Student: The target is thymidylate synthase from Flavobacteriia, with this sequence: MLPTDHIARANHHFQYEFGNLYCFDHYVIGIINDQINIGTIEAKTILNDLNKYFSNKQFVYIANRAFAHNIDLSVYKLVNPKKLVGIAIVSPHENEIERAVEEQQLYSGSFGLFKNVESAIAWANTFQKVEG

The starting minibinder is: NALLELYKKAASKYDDWWLETKPTDDPNIYDITFKDEKTGKLYTGELRIDPDDPSDWDVEFDNDDDFPLN

All structures and binding effects here are predictions, and none has been measured.

The first variant changes D to W at position 15 and L to S at position 19. Binder D15, in a loop, and L19, in the first strand, make backbone hydrogen bonds to target K115 and L113, respectively. Does it bind more tightly or more loosely than the start?

Tutor: Far more loosely, by prediction, so the start remains the incumbent, our best design so far. No reliable bound structure emerges, and neither change can be singled out.

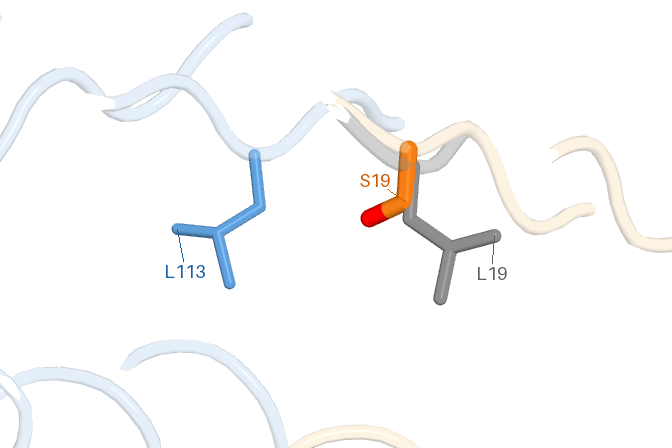
L to S at position 19 beside target L113, with the old side chain gray, the new one orange and the target blue. In every panel, a dashed line is a polar contact in that particular model; a bond that most other predictions lack is treated as absent in the text.

Student: Take N to V at position 1 with E to M at position 20. Binder N1 grazes target V101 and Q105, while strand residue E20 hydrogen-bonds to target S110 and rests against W123. Does this outperform the incumbent?

Tutor: No, it is predicted to underperform badly. V1 has no lasting contact, and M20 lies against target S110, F111, G112 and W123 without the hydrogen bond. Greasy contact may be a poor substitute for that bond, though either change could be responsible.

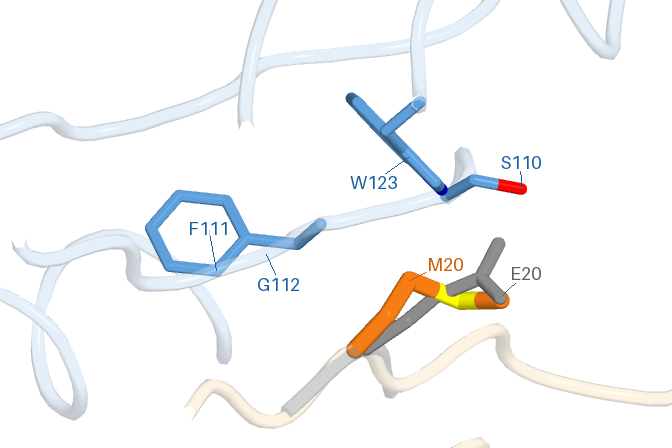
E to M at position 20, with target S110, F111, G112 and W123.

Student: Binder L3, in the first helix, touches target V101 and Q105, and strand residue W17 touches target L113 and K115. Would L to Q at position 3 with W to Y at position 17 make binding weaker or stronger?

Tutor: Much weaker, the predictions suggest, with no trustworthy placement on the target. Both changes reduce nonpolar surface, which may be the cost.

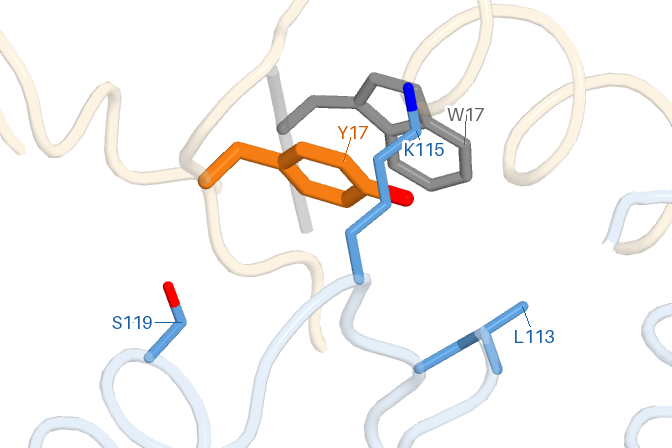
W to Y at position 17, with target L113, K115 and S119.

Student: Binder loop residue E37 hydrogen-bonds to target S119. Does E to M at position 37 improve on the incumbent?

Tutor: No, predicted binding declines sharply. M37 still touches S119 but loses the bond, which probably matters. A new salt bridge from binder K8 to target E94 and a contact from binder W18 to S119 do not compensate.

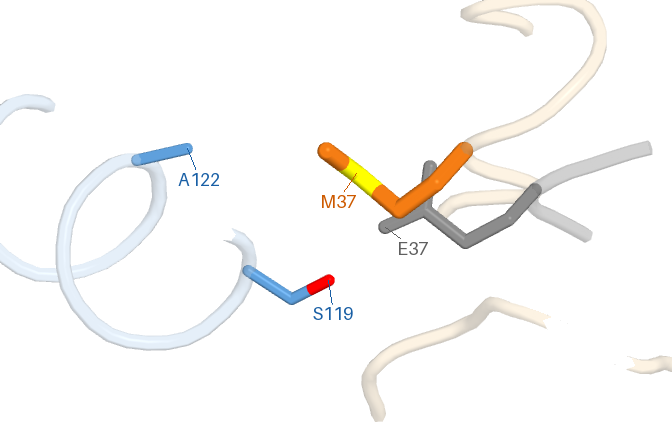
E to M at position 37, with target S119 and A122.

Student: Consider D to P at position 15 with L to M at position 19, where the binder backbone bonds to target K115 and L113. Is that a gain, a loss or neutral?

Tutor: A predicted loss. Both backbone hydrogen bonds survive, so the contacts do not explain it.

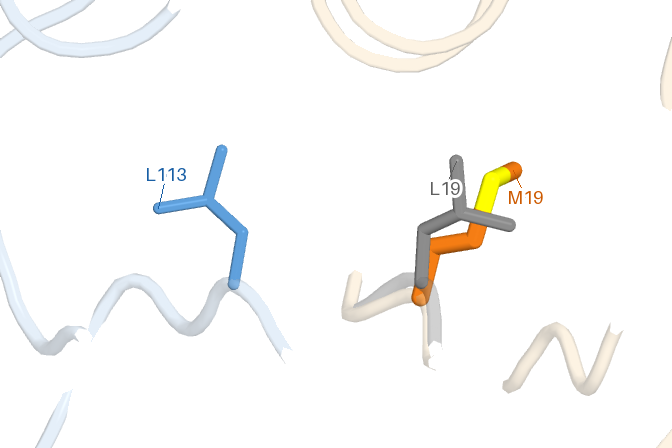
L to M at position 19, with target L113.

Student: Characterise the effect of W to V at position 18. This tryptophan in the binder's first strand lies against target F114 and W123.

Tutor: Very unfavourable: computed binding suffers, and the binder's placement becomes uncertain. Valine suits a strand, but is probably too small to replace a broad ring against two aromatic residues.

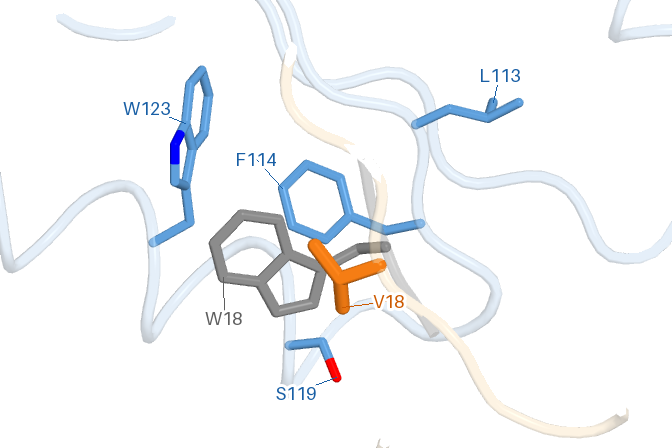
W to V at position 18, with target L113, F114, S119 and W123.

Student: Binder L3 meets target V101 and Q105, while loop residue Y14 only brushes target K115. With L to R at position 3 and Y to A at position 14, is binding tighter or looser?

Tutor: Much looser in the predictions, with no dependable complex to inspect. Both variants that put a polar residue at position 3 fare badly, hinting that target V101 prefers a nonpolar neighbour, but each carries a second change.

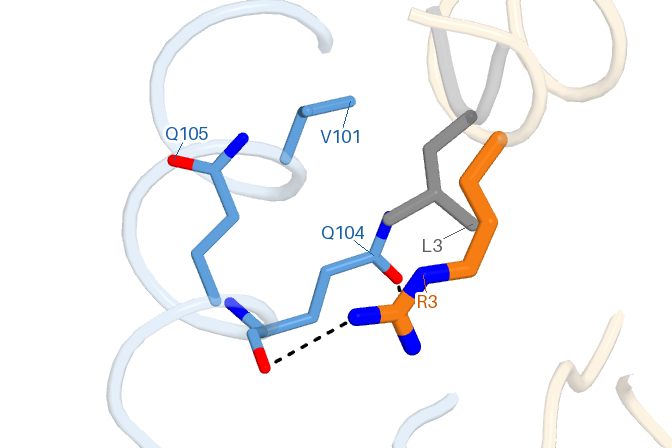
L to R at position 3, with target V101, Q104 and Q105.

Student: Binder helix residue L4 sits against target I97, E98 and V101, and W17 against target L113 and K115. Does L to R at position 4 with W to Q at position 17 outperform the incumbent?

Tutor: No, it is predicted to underperform. R4 forms a salt bridge with target E98 but leaves I97 and V101, and Q17 makes no stable contact. Binder K8, Y14 and E20 gain interactions, but Y7 loses target V101 and L19 loses its backbone bond to target L113. The lost nonpolar contact and strand pairing plausibly outweigh the additions.

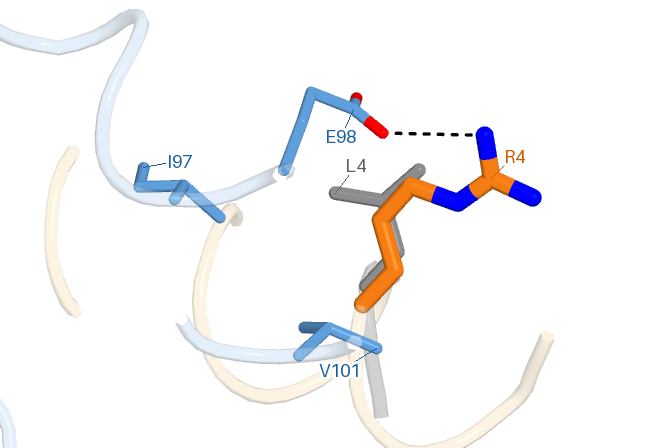
L to R at position 4, with target I97, E98 and V101.

Student: Now pair W to Q at position 17 with E to H at position 37. The tryptophan touches target L113 and K115, and the glutamate bonds to target S119. Would binding be weaker or stronger?

Tutor: Weaker, as modelled. Neither new residue holds a target contact. Binder Y7 gains a bond to the backbone of target F111, and W18 reaches target A122 and T126, but the backbone bond from L19 to target L113 disappears again. Both Q17 variants lose it, so W17 may help keep the strand seated.

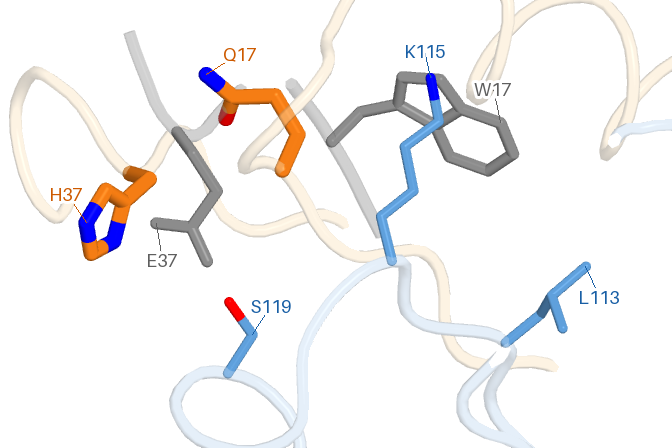
W to Q at position 17 and E to H at position 37, with target L113, K115 and S119.

Student: Binder D15 has its backbone bond to target K115, while loop residue F67 has no regular contact with the target. Does D to P at position 15 with F to Y at position 67 improve binding?

Tutor: Yes, predicted binding improves, and both changes enter the incumbent. P15 keeps the bond, and binder A11 now touches target E94. Proline might stiffen the loop, and Y67, still without a steady target contact, might act through the binder's fold. This comparison cannot separate them.

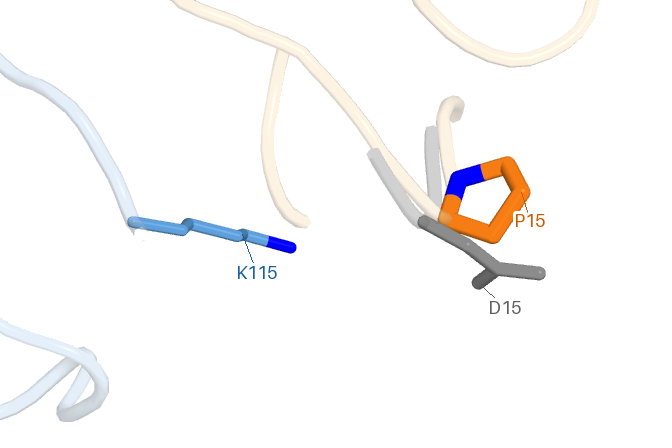
D to P at position 15, with target K115.

Student: Label E to L at position 20 as a gain, a loss or neutral against this new incumbent. Binder E20 bonds to target S110 and leans on W123.

Tutor: A large predicted loss. L20 touches target F114 and W123, but the hydrogen bond is gone and binder W18 loses contact with W123. Leucine may intrude on the tryptophan's site. Together with the methionine variant, this suggests that position 20 is a poor place for a greasy side chain.

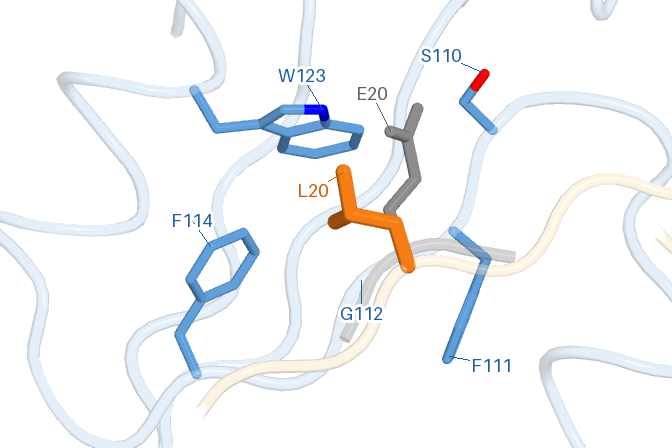
E to L at position 20, with target S110, F114 and W123.

Student: What is the effect of T to A at position 21? Binder strand residue T21 hydrogen-bonds to target Q104 and pairs its backbone with that of target F111.

Tutor: Neutral: predicted binding is about the same, and the incumbent keeps T21. A21 loses the Q104 bond but retains the backbone pairing, while binder L3 shifts from target V101 to Q104. The threonine hydroxyl seems dispensable.

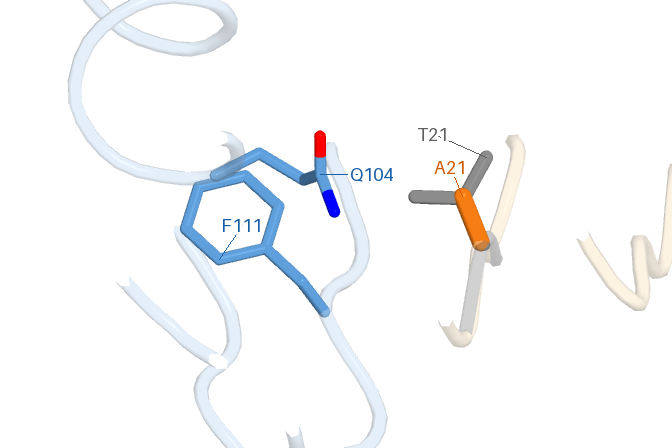
T to A at position 21, with target Q104 and F111.

Student: And E to S at position 20, again replacing the glutamate that meets target S110 and W123? Does that bind more tightly or more loosely?

Tutor: Neither; it is expected to bind about as well, so E20 stays. S20 touches and hydrogen-bonds to target W123, while binder A11 loses target E94. Serine is tolerated where leucine is not, which suggests that hydrogen bonding matters more here than negative charge.

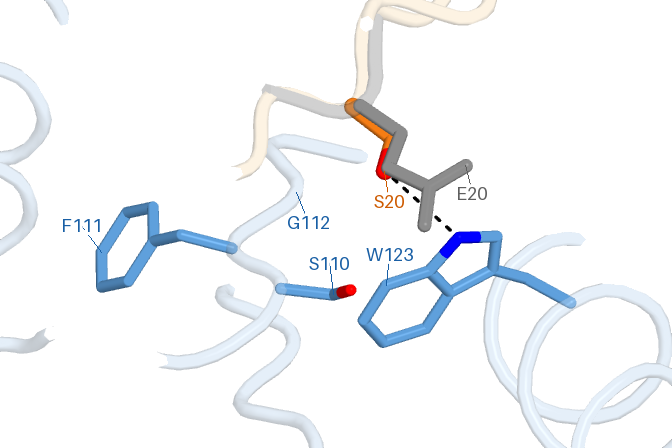
E to S at position 20, with target S110, F111, G112 and W123.

Student: Binder helix residue K8 forms a salt bridge with target E98, and T21 bonds to target Q104 and F111. Does K to Y at position 8 with T to W at position 21 outperform the incumbent?

Tutor: No, it falls far short in the predictions. Y8 touches target E94, and the salt bridge is lost. W21 keeps the backbone bond and presses against target V101, F111 and L113, while binder Y7 loses V101 and A11 loses E94. The bulky ring may crowd the helix aside, though the missing charge could also matter.

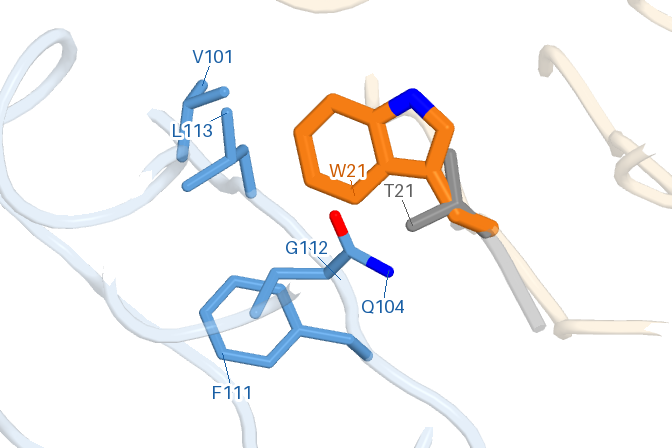
T to W at position 21, with target V101, Q104, F111 and L113.

Student: Would L to M at position 19 alone make the incumbent bind more weakly or more strongly? Binder L19 pairs with the backbone of target L113.

Tutor: More strongly, by prediction, and M19 joins the incumbent. The same backbone bond remains, so the contacts offer no explanation. P15 and M19 together are a loss in the earlier variant, which differs from this one only in having F67. That points to a benefit from Y67 in this setting, and shows how a change can depend on the rest of the binder.

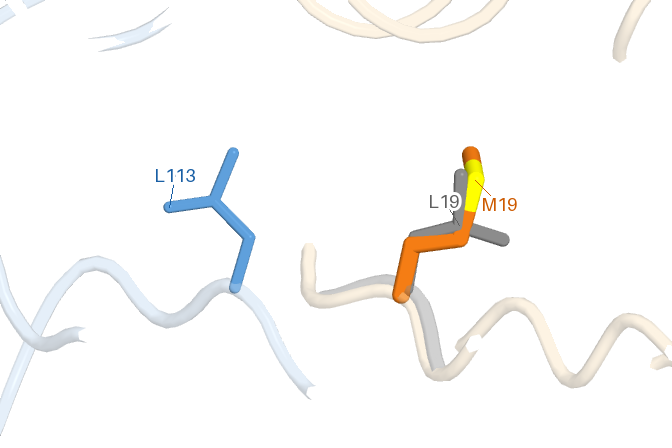
L to M at position 19, beside target L113.

Student: Binder loop residue D16 skims target K115 and N116, and E20 now hydrogen-bonds to both target S110 and W123. Does D to P at position 16 with E to D at position 20 improve binding?

Tutor: No, computed binding drops steeply, and no convincing bound arrangement appears. Proline may distort the entry to the strand, or the shorter aspartate may hold its charge in an awkward place. Their effects cannot be told apart.

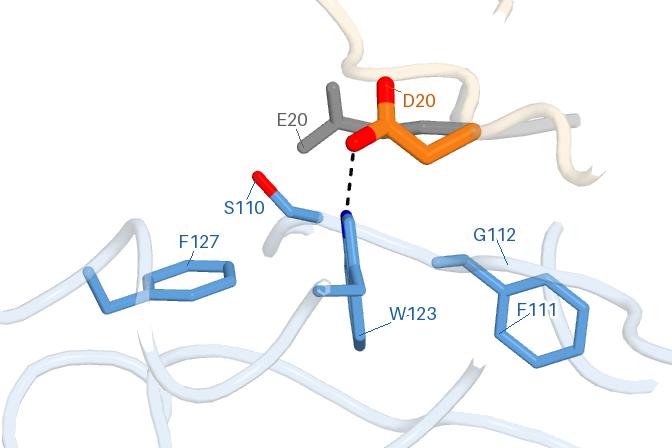
E to D at position 20, with target S110, W123 and F127.

Student: Take M to L at position 19 with E to Q at position 20. Binder M19 pairs with target L113, and E20 bonds to target S110 and W123. Gain, loss or neutral?

Tutor: A modelled loss. L19 keeps the backbone bond, Q20 touches both partners but bonds only to W123, and binder T21 no longer rests against target Q104. Undoing the favourable methionine could account for the decline, so glutamine is not necessarily at fault.

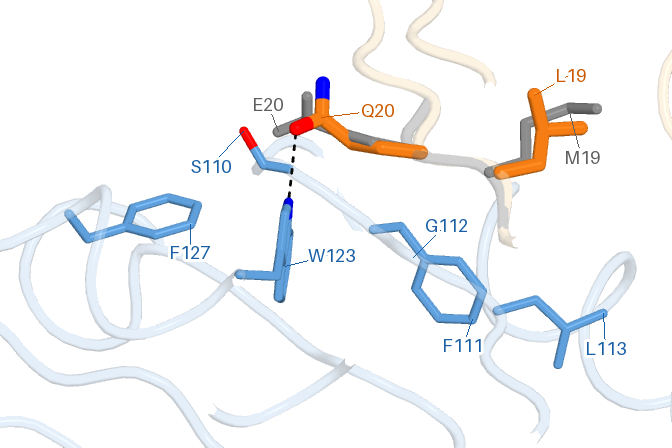
M to L at position 19 and E to Q at position 20, with target S110, L113 and W123.

Student: Characterise N to S at position 1 with K to E at position 22. In the incumbent, N1 hydrogen-bonds to target Q105, and strand residue K22 lies against target S110.

Tutor: Unfavourable: predicted binding suffers. S1 only grazes target V101 and Q105. E22 keeps the S110 contact and adds a hydrogen bond there, while binder T21 stops packing against target Q104. The lost Q105 bond or the charge reversal may cost more than the new bond supplies.

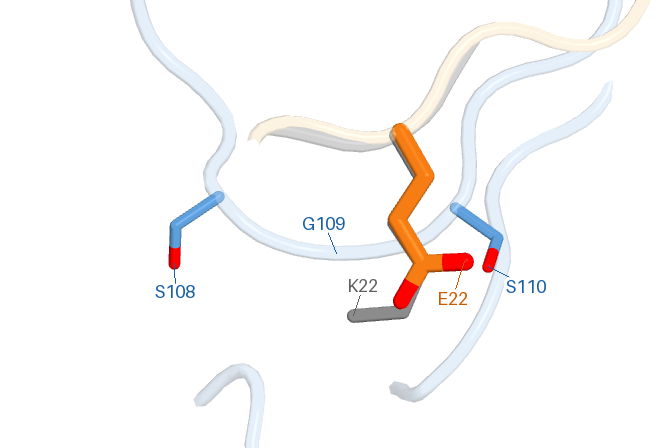
K to E at position 22, with target S108, G109 and S110.

Student: Binder helix residue Y7 covers target I97, V101 and L113, and strand residue P23 touches target S108. With Y to L at position 7 and P to K at position 23, is binding tighter or looser?

Tutor: Tighter than the incumbent, by prediction, and both changes are kept. L7 touches only I97, while K23 retains S108 and hydrogen-bonds to the backbone of target Q105. Binder L3 gains contact with target Q104, K22 reaches target G109, and Y30 bonds to Q105, although T21 loses its bond to Q104. A closer fit where the target helix runs into its loop may explain the gain, but neither change can take sole credit.

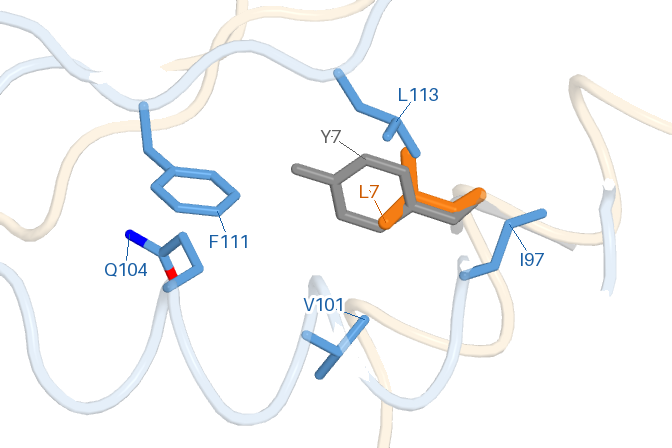
Y to L at position 7, with target I97, V101 and L113.

Student: Which design is best overall?

Tutor: That variant, which is predicted to bind far better than the start. It carries Y to L at position 7, D to P at position 15, L to M at position 19, P to K at position 23 and F to Y at position 67.

Its sequence is: NALLELLKKAASKYPDWWMETKKTDDPNIYDITFKDEKTGKLYTGELRIDPDDPSDWDVEFDNDDDYPLN

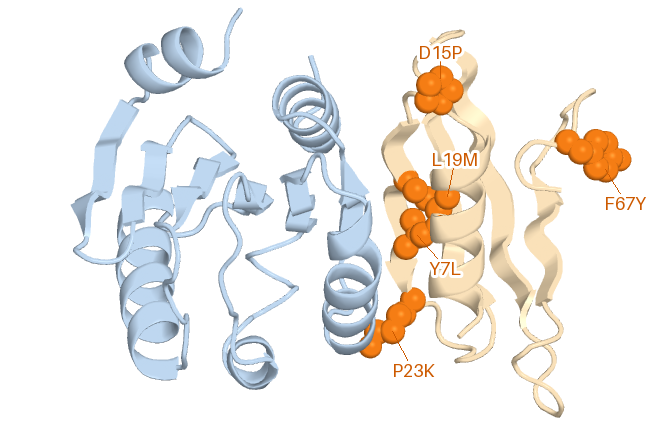
The whole final complex, with the target pale blue, the binder pale orange and the side chains that differ from the start as orange spheres.

Student: What does this target want from a binder?

Tutor: The predictions favour a strand whose backbone pairs with target L113 and F111 through binder positions 19 and 21. Along it, they favour a large aromatic at 18 against target F114 and W123, methionine at 19 when P15 and Y67 are present, hydrogen-bonding glutamate or serine at 20, and a small residue at 21.

On the binder helix, the best design sets leucines at 3, 4 and 7 against the target's I97 and V101 patch, with K8 pairing with target E98, though the evidence here comes from paired changes. Hydrogen bonds complete the interface, from binder K23 and Y30 to target Q105 and from binder E37 to target S119.

The predictions argue most directly against shrinking binder W18 or putting greasy side chains at 20 or 37. Less certainly, they disfavour polar residues at 3 and 4, replacing W17, and bulk at 21. They also give reason to distrust added contacts that come at the expense of strand pairing or existing packing.